Target, the HTH-type transcriptional regulator mtrR from Actinomycetes (possibly one domain of it): MTIAHVMSACDMTTITGMVRWEPGAGGRLREAALELYVERGYEQTTVAEIAQRAGVTARTFFRHFADKREVLFAGSQELQDGLAQAVRAAPPATGALGAVEAALEVAAEWLGRDHPHSRQRQSVVEANPELRERELIKMARIGAALAEGLRRRGVPDPEATLAAEVGIVTLRVAFGQWVSRPEPSDLGALMRETLSALRAVTAR

Starting nanobody (VHH): QVQLVESGGGLVQVGGSLRLSCVVSGSVTSLIILGWYRQAPGKRREMVADIFPGGWAFYAGSVKGRFTISRDNAKKTSYLQMNNVKPEDTGVYYCRLLDAERYWGQGTQVTVSS

Predicted structure:
């Protein structure tokens, strides 16, 4: 779903608010790509244009990203690794869903940093089938990593797979609600509320 | 049993540099997100920088280009290199760890004098 105030509100908010980005060419490339995708559309934007806007060469672009699609998924491997690590690091007495909850806290810290940016990114992803497909693949990889982490804690299948899928559904639903809101809210709280609601569905 | 001990705070002149360290000890099994927050007099505690296990870092806009966060997983330590400090950087700097739970250090004072 496209956010009605993305272009106008982002311009005004960016001028007056805190802007968080990673330093260096990678950060400039990500910012330039998203700006151009919003301005001209994803399909219409070339790697050469992204590189030029970011003040770097196309060679520098390919050092950071395999293609223009991957720019919107920067850091996805690091997020996946952090979530798996959070599952493994949960206290030994923690059940499968408790370990998943620990991973969701890490996801909230990663994803919940810049609500206007996330709304803008999500609008681009939702409008472009290729990007939607890539997001689904990234989510599936996260789910597999969570399940593997749970197995390494001694959770047997199918429980490990089911708990991981609960985590993925919780993340997807909470994040979707978070970006649909016009004002920033606490993504971590939404994740906890969503997981609690899921537990209530299964209660006697 | 988890303790975060900050060091390296103190007085620094405008335009100068300071390096903060935070050593994590105790029964943590992983160091997922290490970070630094600060609280200036009369203001809310705010995020300064966070660093993830793979080295991916986030910064507040007010410090980008001047501060650098790093981590040494073998030493269970995070560092905040503060360069070209400004009067508005004055405050108590708190080390933060997100693991299974959130942990905070006691804070270390940084004072920027003109």
């Amino acid at each position: 779903m496209t956010i009605a105030h993305v272009m106008s509100a982002c311009d005004m908010t960016t001028i007056t608010g805190m802007v968080r980005w990673e330093p260096g060419a990678g950060g400039r490339l990500r910012e330039a790509a998203l700006e151009l995708y919003v301005e001209r559309g994803y399909e219409q934007t070339t790697v050469a244009e992204i590189a030029q806007r970011a003040g770097v060469t196309a060679r520098t672009f390919f050092r950071h990203f395999a293609d223009k699609r991957e720019v919107l998924f920067a850091g996805s491997q690091e997020l996946q690794d952090g979530l798996a690590q959070a599952v493994r690091a949960a206290p030994p007495a923690t059940g499968a869903l408790g370990a998943v909850e620990a991973a969701l806290e890490v996801a909230a810290e990663w994803l919940g940093r810049d609500h206007p940016h996330s709304r803008q990114r999500q609008s681009v992803v939702e409008a472009n089938p290729e990007l939607r497909e890539r997001e689904l693949i990234k989510m599936a990889r996260i789910g597999a990593a969570l399940a593997e982490g749970l197995r390494r804690r001694g959770v047997p299948d199918p429980e490990a797979t089911l708990a991981a899928e609960v985590g993925i559904v919780t993340l997807r639903v909470a994040f979707g609600q978070w970006v649909s809101r016009p004002e920033p809210s606490d993504l971590g709280a939404l994740m906890r509320e969503t997981l609690s609601a899921l537990r209530a569905v299964t209660a006697r | 049993q988890v303790q975060l001990v900050e060091s390296g705070g103190g007085l620094v002149q405008v335009g100068g540099s300071l390096r903060l360290s935070c050593v994590v000890s105790g029964s943590v099994t992983s160091l997922i997100i290490l970070g630094w927050y600060r609280q200036a007099p009369g203001k809310r505690r705010e995020m300064v920088a966070d660093i993830f296990p793979g080295g991916w870092a986030f910064y507040a806009g007010s410090v980008k280009g001047r501060f650098t966060i790093s981590r040494d997983n073998a030493k269970k330590t995070s560092y905040l290199q503060m360069n070209n400090v400004k009067p508005e950087d004055t405050g108590v700097y708190y080390c933060r760890l997100l693991d299974a739970e959130r942990y905070w250090g006691q804070g270390t004072q940084v004072t920027v004098s003109s």

The site was a mostly helical surface, with the target's Val106 and Trp110 offering nonpolar contact among the charges of Glu78, Glu105, Glu109 and Arg113. Initially, the binder's CDR1 lay against Gln85, Ala86, Val106 and Glu109, its CDR2 covered Trp110 and paired Asp50 with Arg113, and its CDR3 arginines bridged to Glu105 and Glu109. Numbering is sequential along each chain, and every change refers to the binder. All structures and binding outcomes here were computed; none was measured.

The first candidate, P53I with W56T, gave a large predicted gain and became the running best. In CDR2, Ile53 touched the target's Gln85 as proline had. Trp56 had spread over the target's Arg30, Ala74, Gly75, Glu78 and Trp110; the smaller Thr56 kept Trp110 and hydrogen-bonded to Glu78 through both side chain and backbone. The pose shifted, and the backbones of binder Gly54 and Gly55 also bonded to Glu78. A loop cradling that carboxylate plausibly explained the gain, though neither change was tested alone.

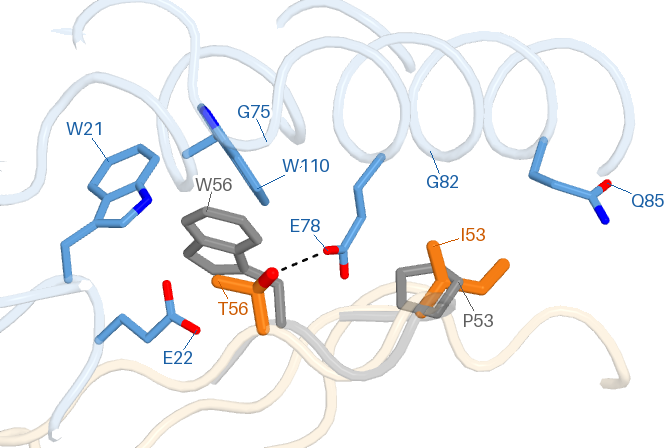
W56T and P53I near the target's Glu78, Gln85 and Trp110, with old side chains gray, new ones orange and target residues blue. The close-ups each come from a single predicted structure, whose polar contacts are dashed; the text goes by what most predictions agree on, which may be fewer bonds.

D50N with T56I produced a large predicted loss, and no reliable pose emerged. Asn50 lacked the charge that had paired with the target's Arg113, and Ile56 lacked the hydroxyl that had bonded to Glu78. Either could have mattered.

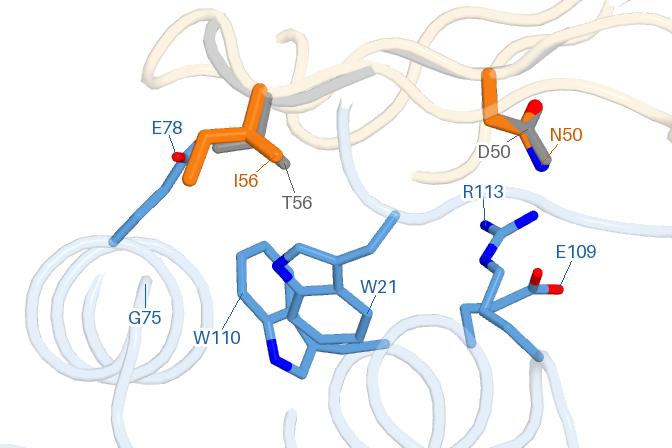
T56I and D50N laid onto the earlier pose, near target Glu78, Trp110 and Arg113.

T56W with R102K was computed to be unfavorable. In CDR3, Lys102 preserved arginine's salt bridges to the target's Glu105 and Glu109. The restored tryptophan packed broadly again, but the bonds from binder positions 54 to 56 to Glu78 vanished, suggesting that they were worth more than the extra packing.

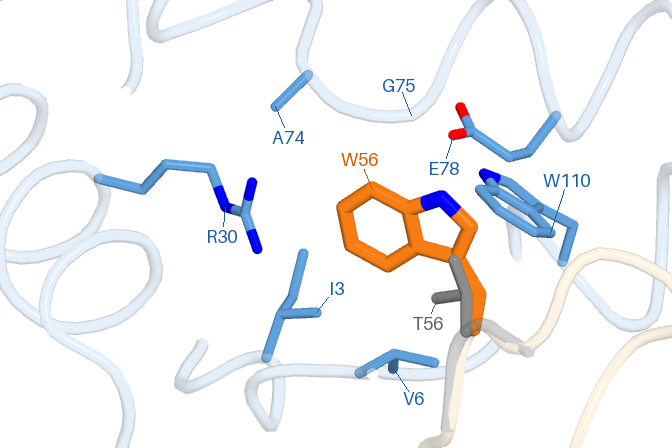
T56W near target Ala74, Gly75, Glu78 and Trp110, with the old binder laid onto the new pose.

G54H with F58Q brought a predicted loss. His54 kept the backbone bond to the target's Glu78 and added a hydrogen bond to Asp81. Gln58 traded aromatic packing on Trp110 for a bond to its backbone, while binder Asp50 stopped packing against Arg113. The new polar contacts apparently did not repay the disturbance.

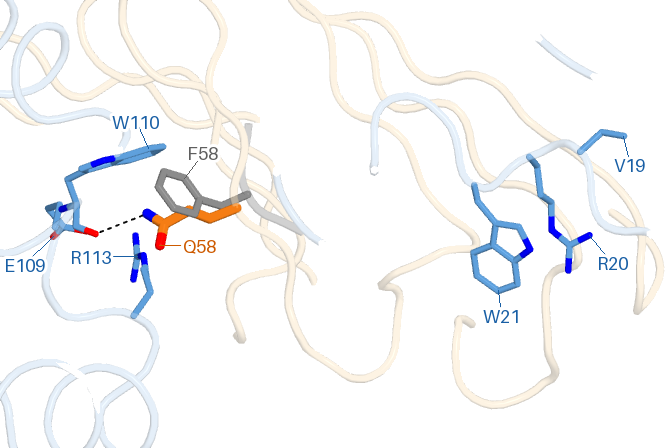
F58Q beside target Trp110 and Arg113.

L98K was predicted to be advantageous and joined the running best. This CDR3 leucine had rested on the target's Val106 and Glu109; lysine instead formed a salt bridge with Glu105, while binder Arg102 lost its own bridge to that residue. A positive charge at 98 seemed to suit this acidic patch better than a hydrocarbon did.

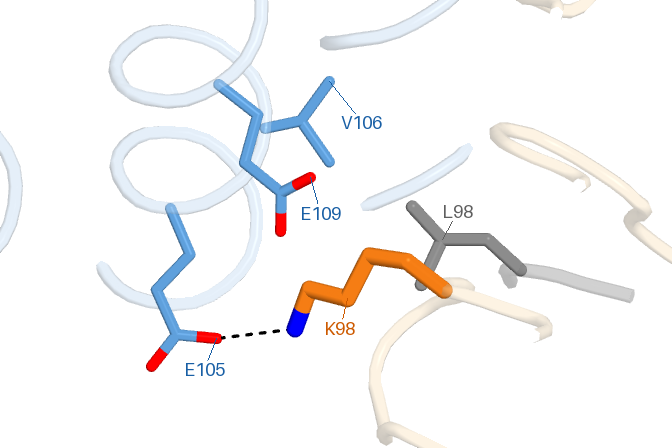
L98K with target Glu105, Val106 and Glu109.

I33F with T56A was computed to be unfavorable. In CDR1, Phe33 added the target's Trp110 to isoleucine's contact with Glu109. Ala56 kept its backbone bond to Glu78 but had no hydroxyl for the second bond. As the pose moved, binder Ser30 and Ile53 both left Gln85, so the cost could have come from either loop.

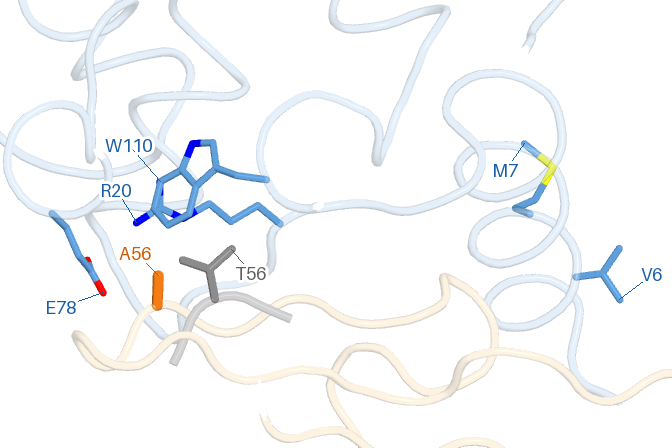
T56A near target Glu78 and Trp110.

For D50R with F58N, the predicted loss was large, with no trustworthy pose. Asp50 and Phe58 had both met the target's Arg113. Reversing the charge probably introduced repulsion, and asparagine removed the ring that had lain against that arginine.

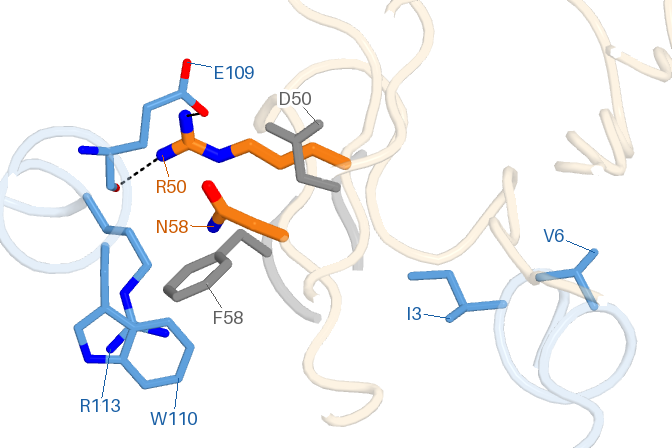
D50R and F58N near target Glu109, Trp110 and Arg113.

A57Y with R102H was predicted to be damaging. Ala57 in CDR2 had made no steady contact, and tyrosine reached the target's Trp21. His102, shorter than arginine and usually neutral, gave up the salt bridge and only grazed Glu109. The contacts did not establish which change was responsible.

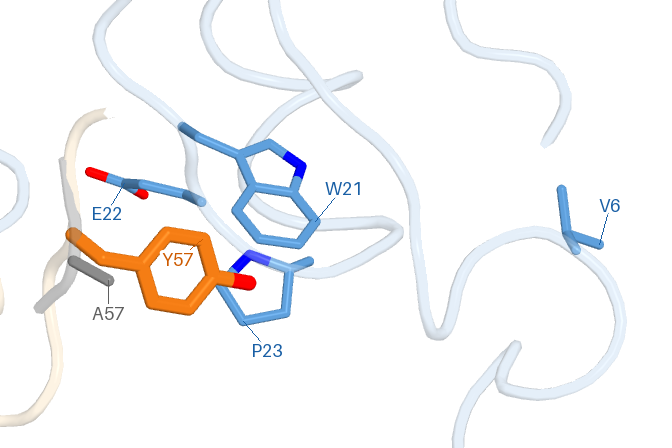
A57Y near target Trp21, Glu22 and Pro23.

F52D with A100V led to a large predicted loss and could not be placed with confidence. Phe52 in CDR2 had packed against the target's Glu109, Trp110 and Arg113, so aspartate removed a broad ring and risked repelling Glu109. Valine added bulk where CDR3's Ala100 had sat against target Ala89 and Ala90.

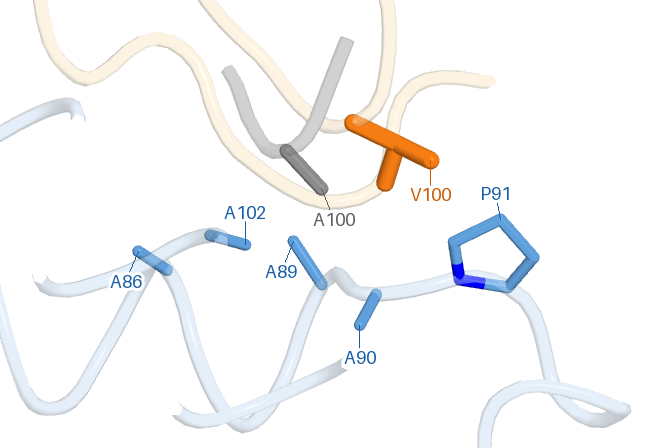
A100V laid onto the earlier pose, near target Ala89, Ala90 and Pro91.

G54L with F58L was computed to be strongly unfavorable, again without a dependable pose. Gly54 had bonded through its backbone to the target's Glu78, perhaps in a conformation easiest for glycine. Leu58 remained hydrophobic but lacked the flat face that phenylalanine had offered Arg113.

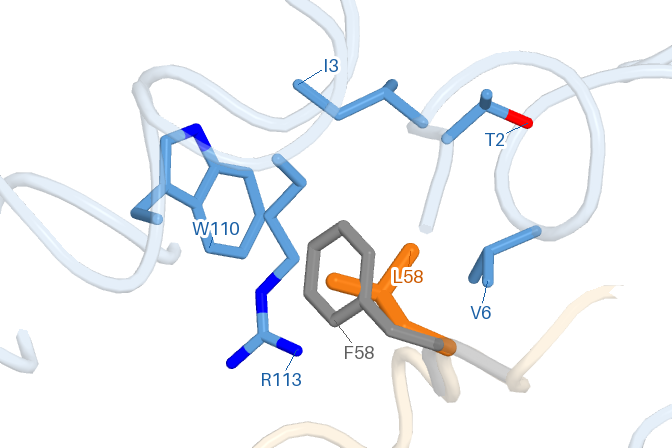
F58L laid onto the earlier pose, near target Trp110 and Arg113.

S30Q with F58I also gave a large predicted loss. In CDR1, Ser30 had hydrogen-bonded to the target's Gln85, whereas glutamine merely packed against Gln85 and Ala89. Ile58 left Arg113 for Arg20 and Trp110, and binder Phe52 slid from Glu109 toward Glu78. These new contacts seemed poor replacements for the old arrangement.

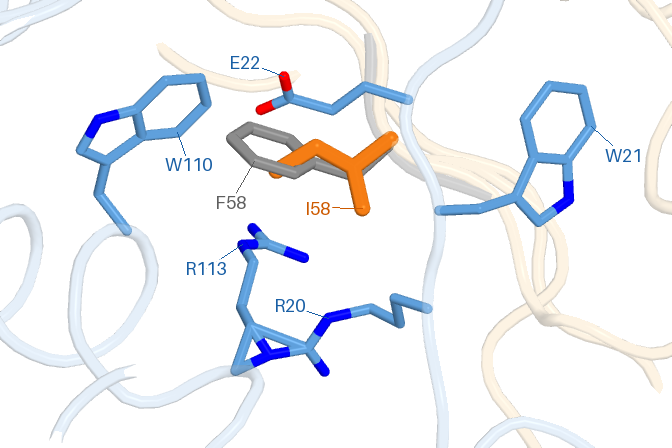
F58I near target Arg20, Trp110 and Arg113, with the old binder laid onto the new pose.

S30E alone was predicted to be severely damaging, and no credible pose remained. Like glutamine, glutamate is longer than serine, which suggested that the spot beside the target's Gln85 suited a small side chain. Added negative charge near an acidic surface may have contributed.

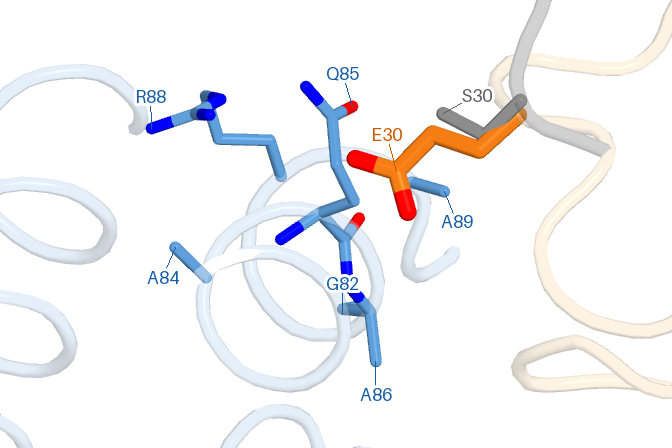
S30E laid onto the earlier pose, near target Gln85, Arg88 and Ala89.

E101V with R102E yielded a predicted gain, and both changes entered the running best. In CDR3, Glu101 had hardly reached the target's Pro91, while valine packed against it, a natural nonpolar pairing. Binder Ile32 also gained contact with Gly82. Yet Glu102 replaced a salt bridge to Glu109 with a like-charge approach. Better packing may have outweighed that, but the contacts offered no reason to favor Glu102 itself.

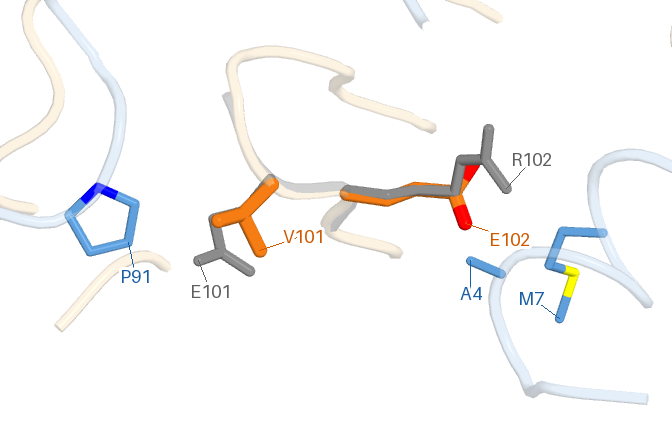
R102E and E101V with target Ala4, Met7 and Pro91, the old binder laid onto the new pose.

I53P with Y59I was computed to be unfavorable. Pro53 only brushed the target's Glu78 and Gln85, where isoleucine had packed on Gln85. In CDR2, Ile59 kept tyrosine's contact with Trp21 and added a backbone bond to Val19. The shifted binder lost packing of Ile32 on Gly82, Asp50 on Arg113 and Phe52 on Glu109.

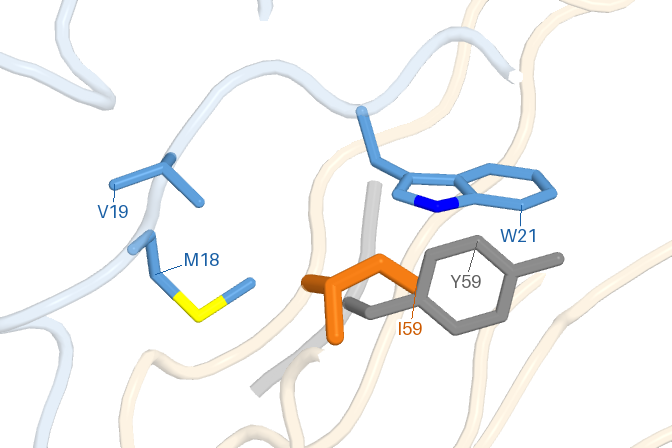
Y59I beside target Met18, Val19 and Trp21.

Y59V was predicted to be tolerated, scarcely differing from the running best, which kept tyrosine. Valine made the same Trp21 and Val19 contacts with the target as isoleucine had, hinting that proline caused the preceding loss. Binder Ser30 lost its bond to Gln85 without evident net cost, so that bond alone may not explain the sensitivity at position 30.

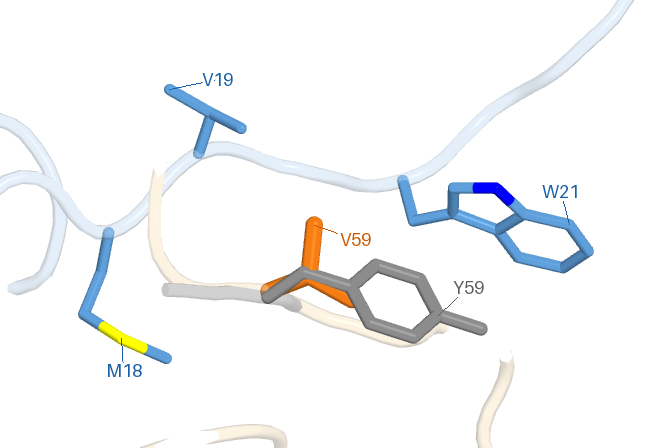
Y59V beside target Met18, Val19 and Trp21.

Y59K with A100V resulted in a large predicted loss. Lys59 abandoned the target's Trp21 for a salt bridge to Glu22 and a backbone bond to Val19. Val100 kept Ala89 and Ala90 and added target Ala102, but binder Val101 left Pro91 and Ile32 left Gly82. Extra bulk at 100 may have displaced these contacts, although it was never tested alone.

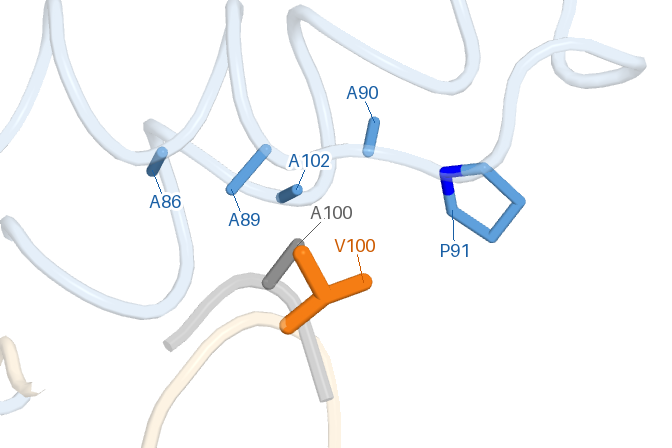
A100V near target Ala89, Ala90, Pro91 and Ala102.

D50E with E102I was predicted to be damaging. The longer Glu50 retained the salt bridge to the target's Arg113 but not the packing. Ile102 removed the like-charge approach to Glu109 and made no steady contact, while binder Val101 lost Pro91 and Ser30 lost its Gln85 bond. Preserving the charge at 50 was apparently insufficient.

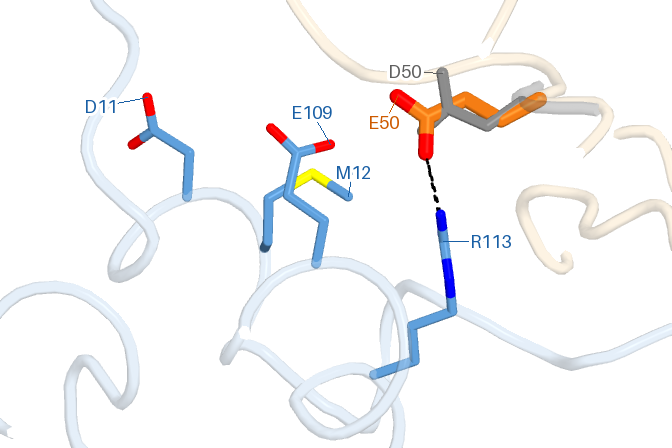
D50E near target Glu109 and Arg113.

G54K was computed to be unfavorable. Lysine retained the backbone bond to the target's Glu78, packed against it and added a salt bridge to Asp81, yet the pose shifted and binder Ile32 lost Gly82. Together with the histidine and leucine candidates, this suggested that the loop sat best with no side chain here.

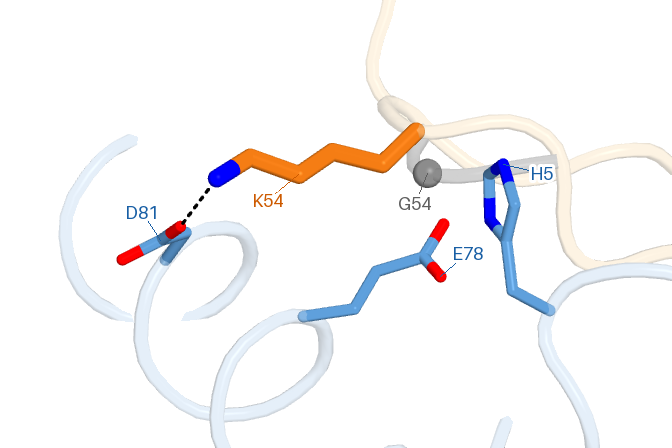
G54K with target His5, Glu78 and Asp81.

The best design overall carried P53I, W56T, L98K, E101V and R102E, with a large predicted gain over the start and a confidently modelled interface.

Final sequence: QVQLVESGGGLVQVGGSLRLSCVVSGSVTSLIILGWYRQAPGKRREMVADIFIGGTAFYAGSVKGRFTISRDNAKKTSYLQMNNVKPEDTGVYYCRLKDAVEYWGQGTQVTVSS

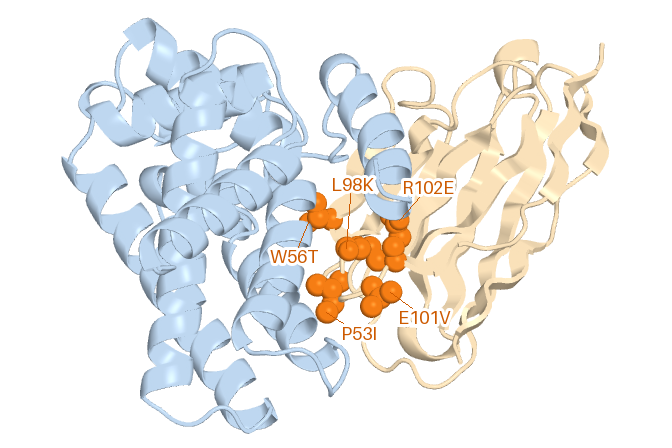
The final complex, target pale blue and binder pale orange, with side chains that differ from the start as orange spheres.

Against this target, the predictions favored a compact CDR2 loop, with Gly54, Gly55 and Thr56 hydrogen-bonding to the target's Glu78 and Ile53 resting on Gln85. They favored a short acid at binder position 50 and an aromatic ring at 58 for target Arg113, and another ring at 52 against Glu109 and Trp110, though those positions were only varied alongside others. The target's Glu109 and Glu105 were met by positive charges from binder Arg96 and Lys98, with direct evidence for the lysine. Nonpolar contacts completed the modelled interface: binder Ile32 on target Ala86 and Val106, Ala100 on Ala89 and Ala90, Val101 on Pro91, and either tyrosine or valine at 59 on Trp21.

The predictions disfavored longer side chains at binder position 30 and departures from glycine at 54. Less certainly, they argued against proline at 53, bulk at 56 or 100, and loss of the acid at 50 or the rings at 52 and 58. An added salt bridge or hydrogen bond often came with a predicted loss when established contacts gave way.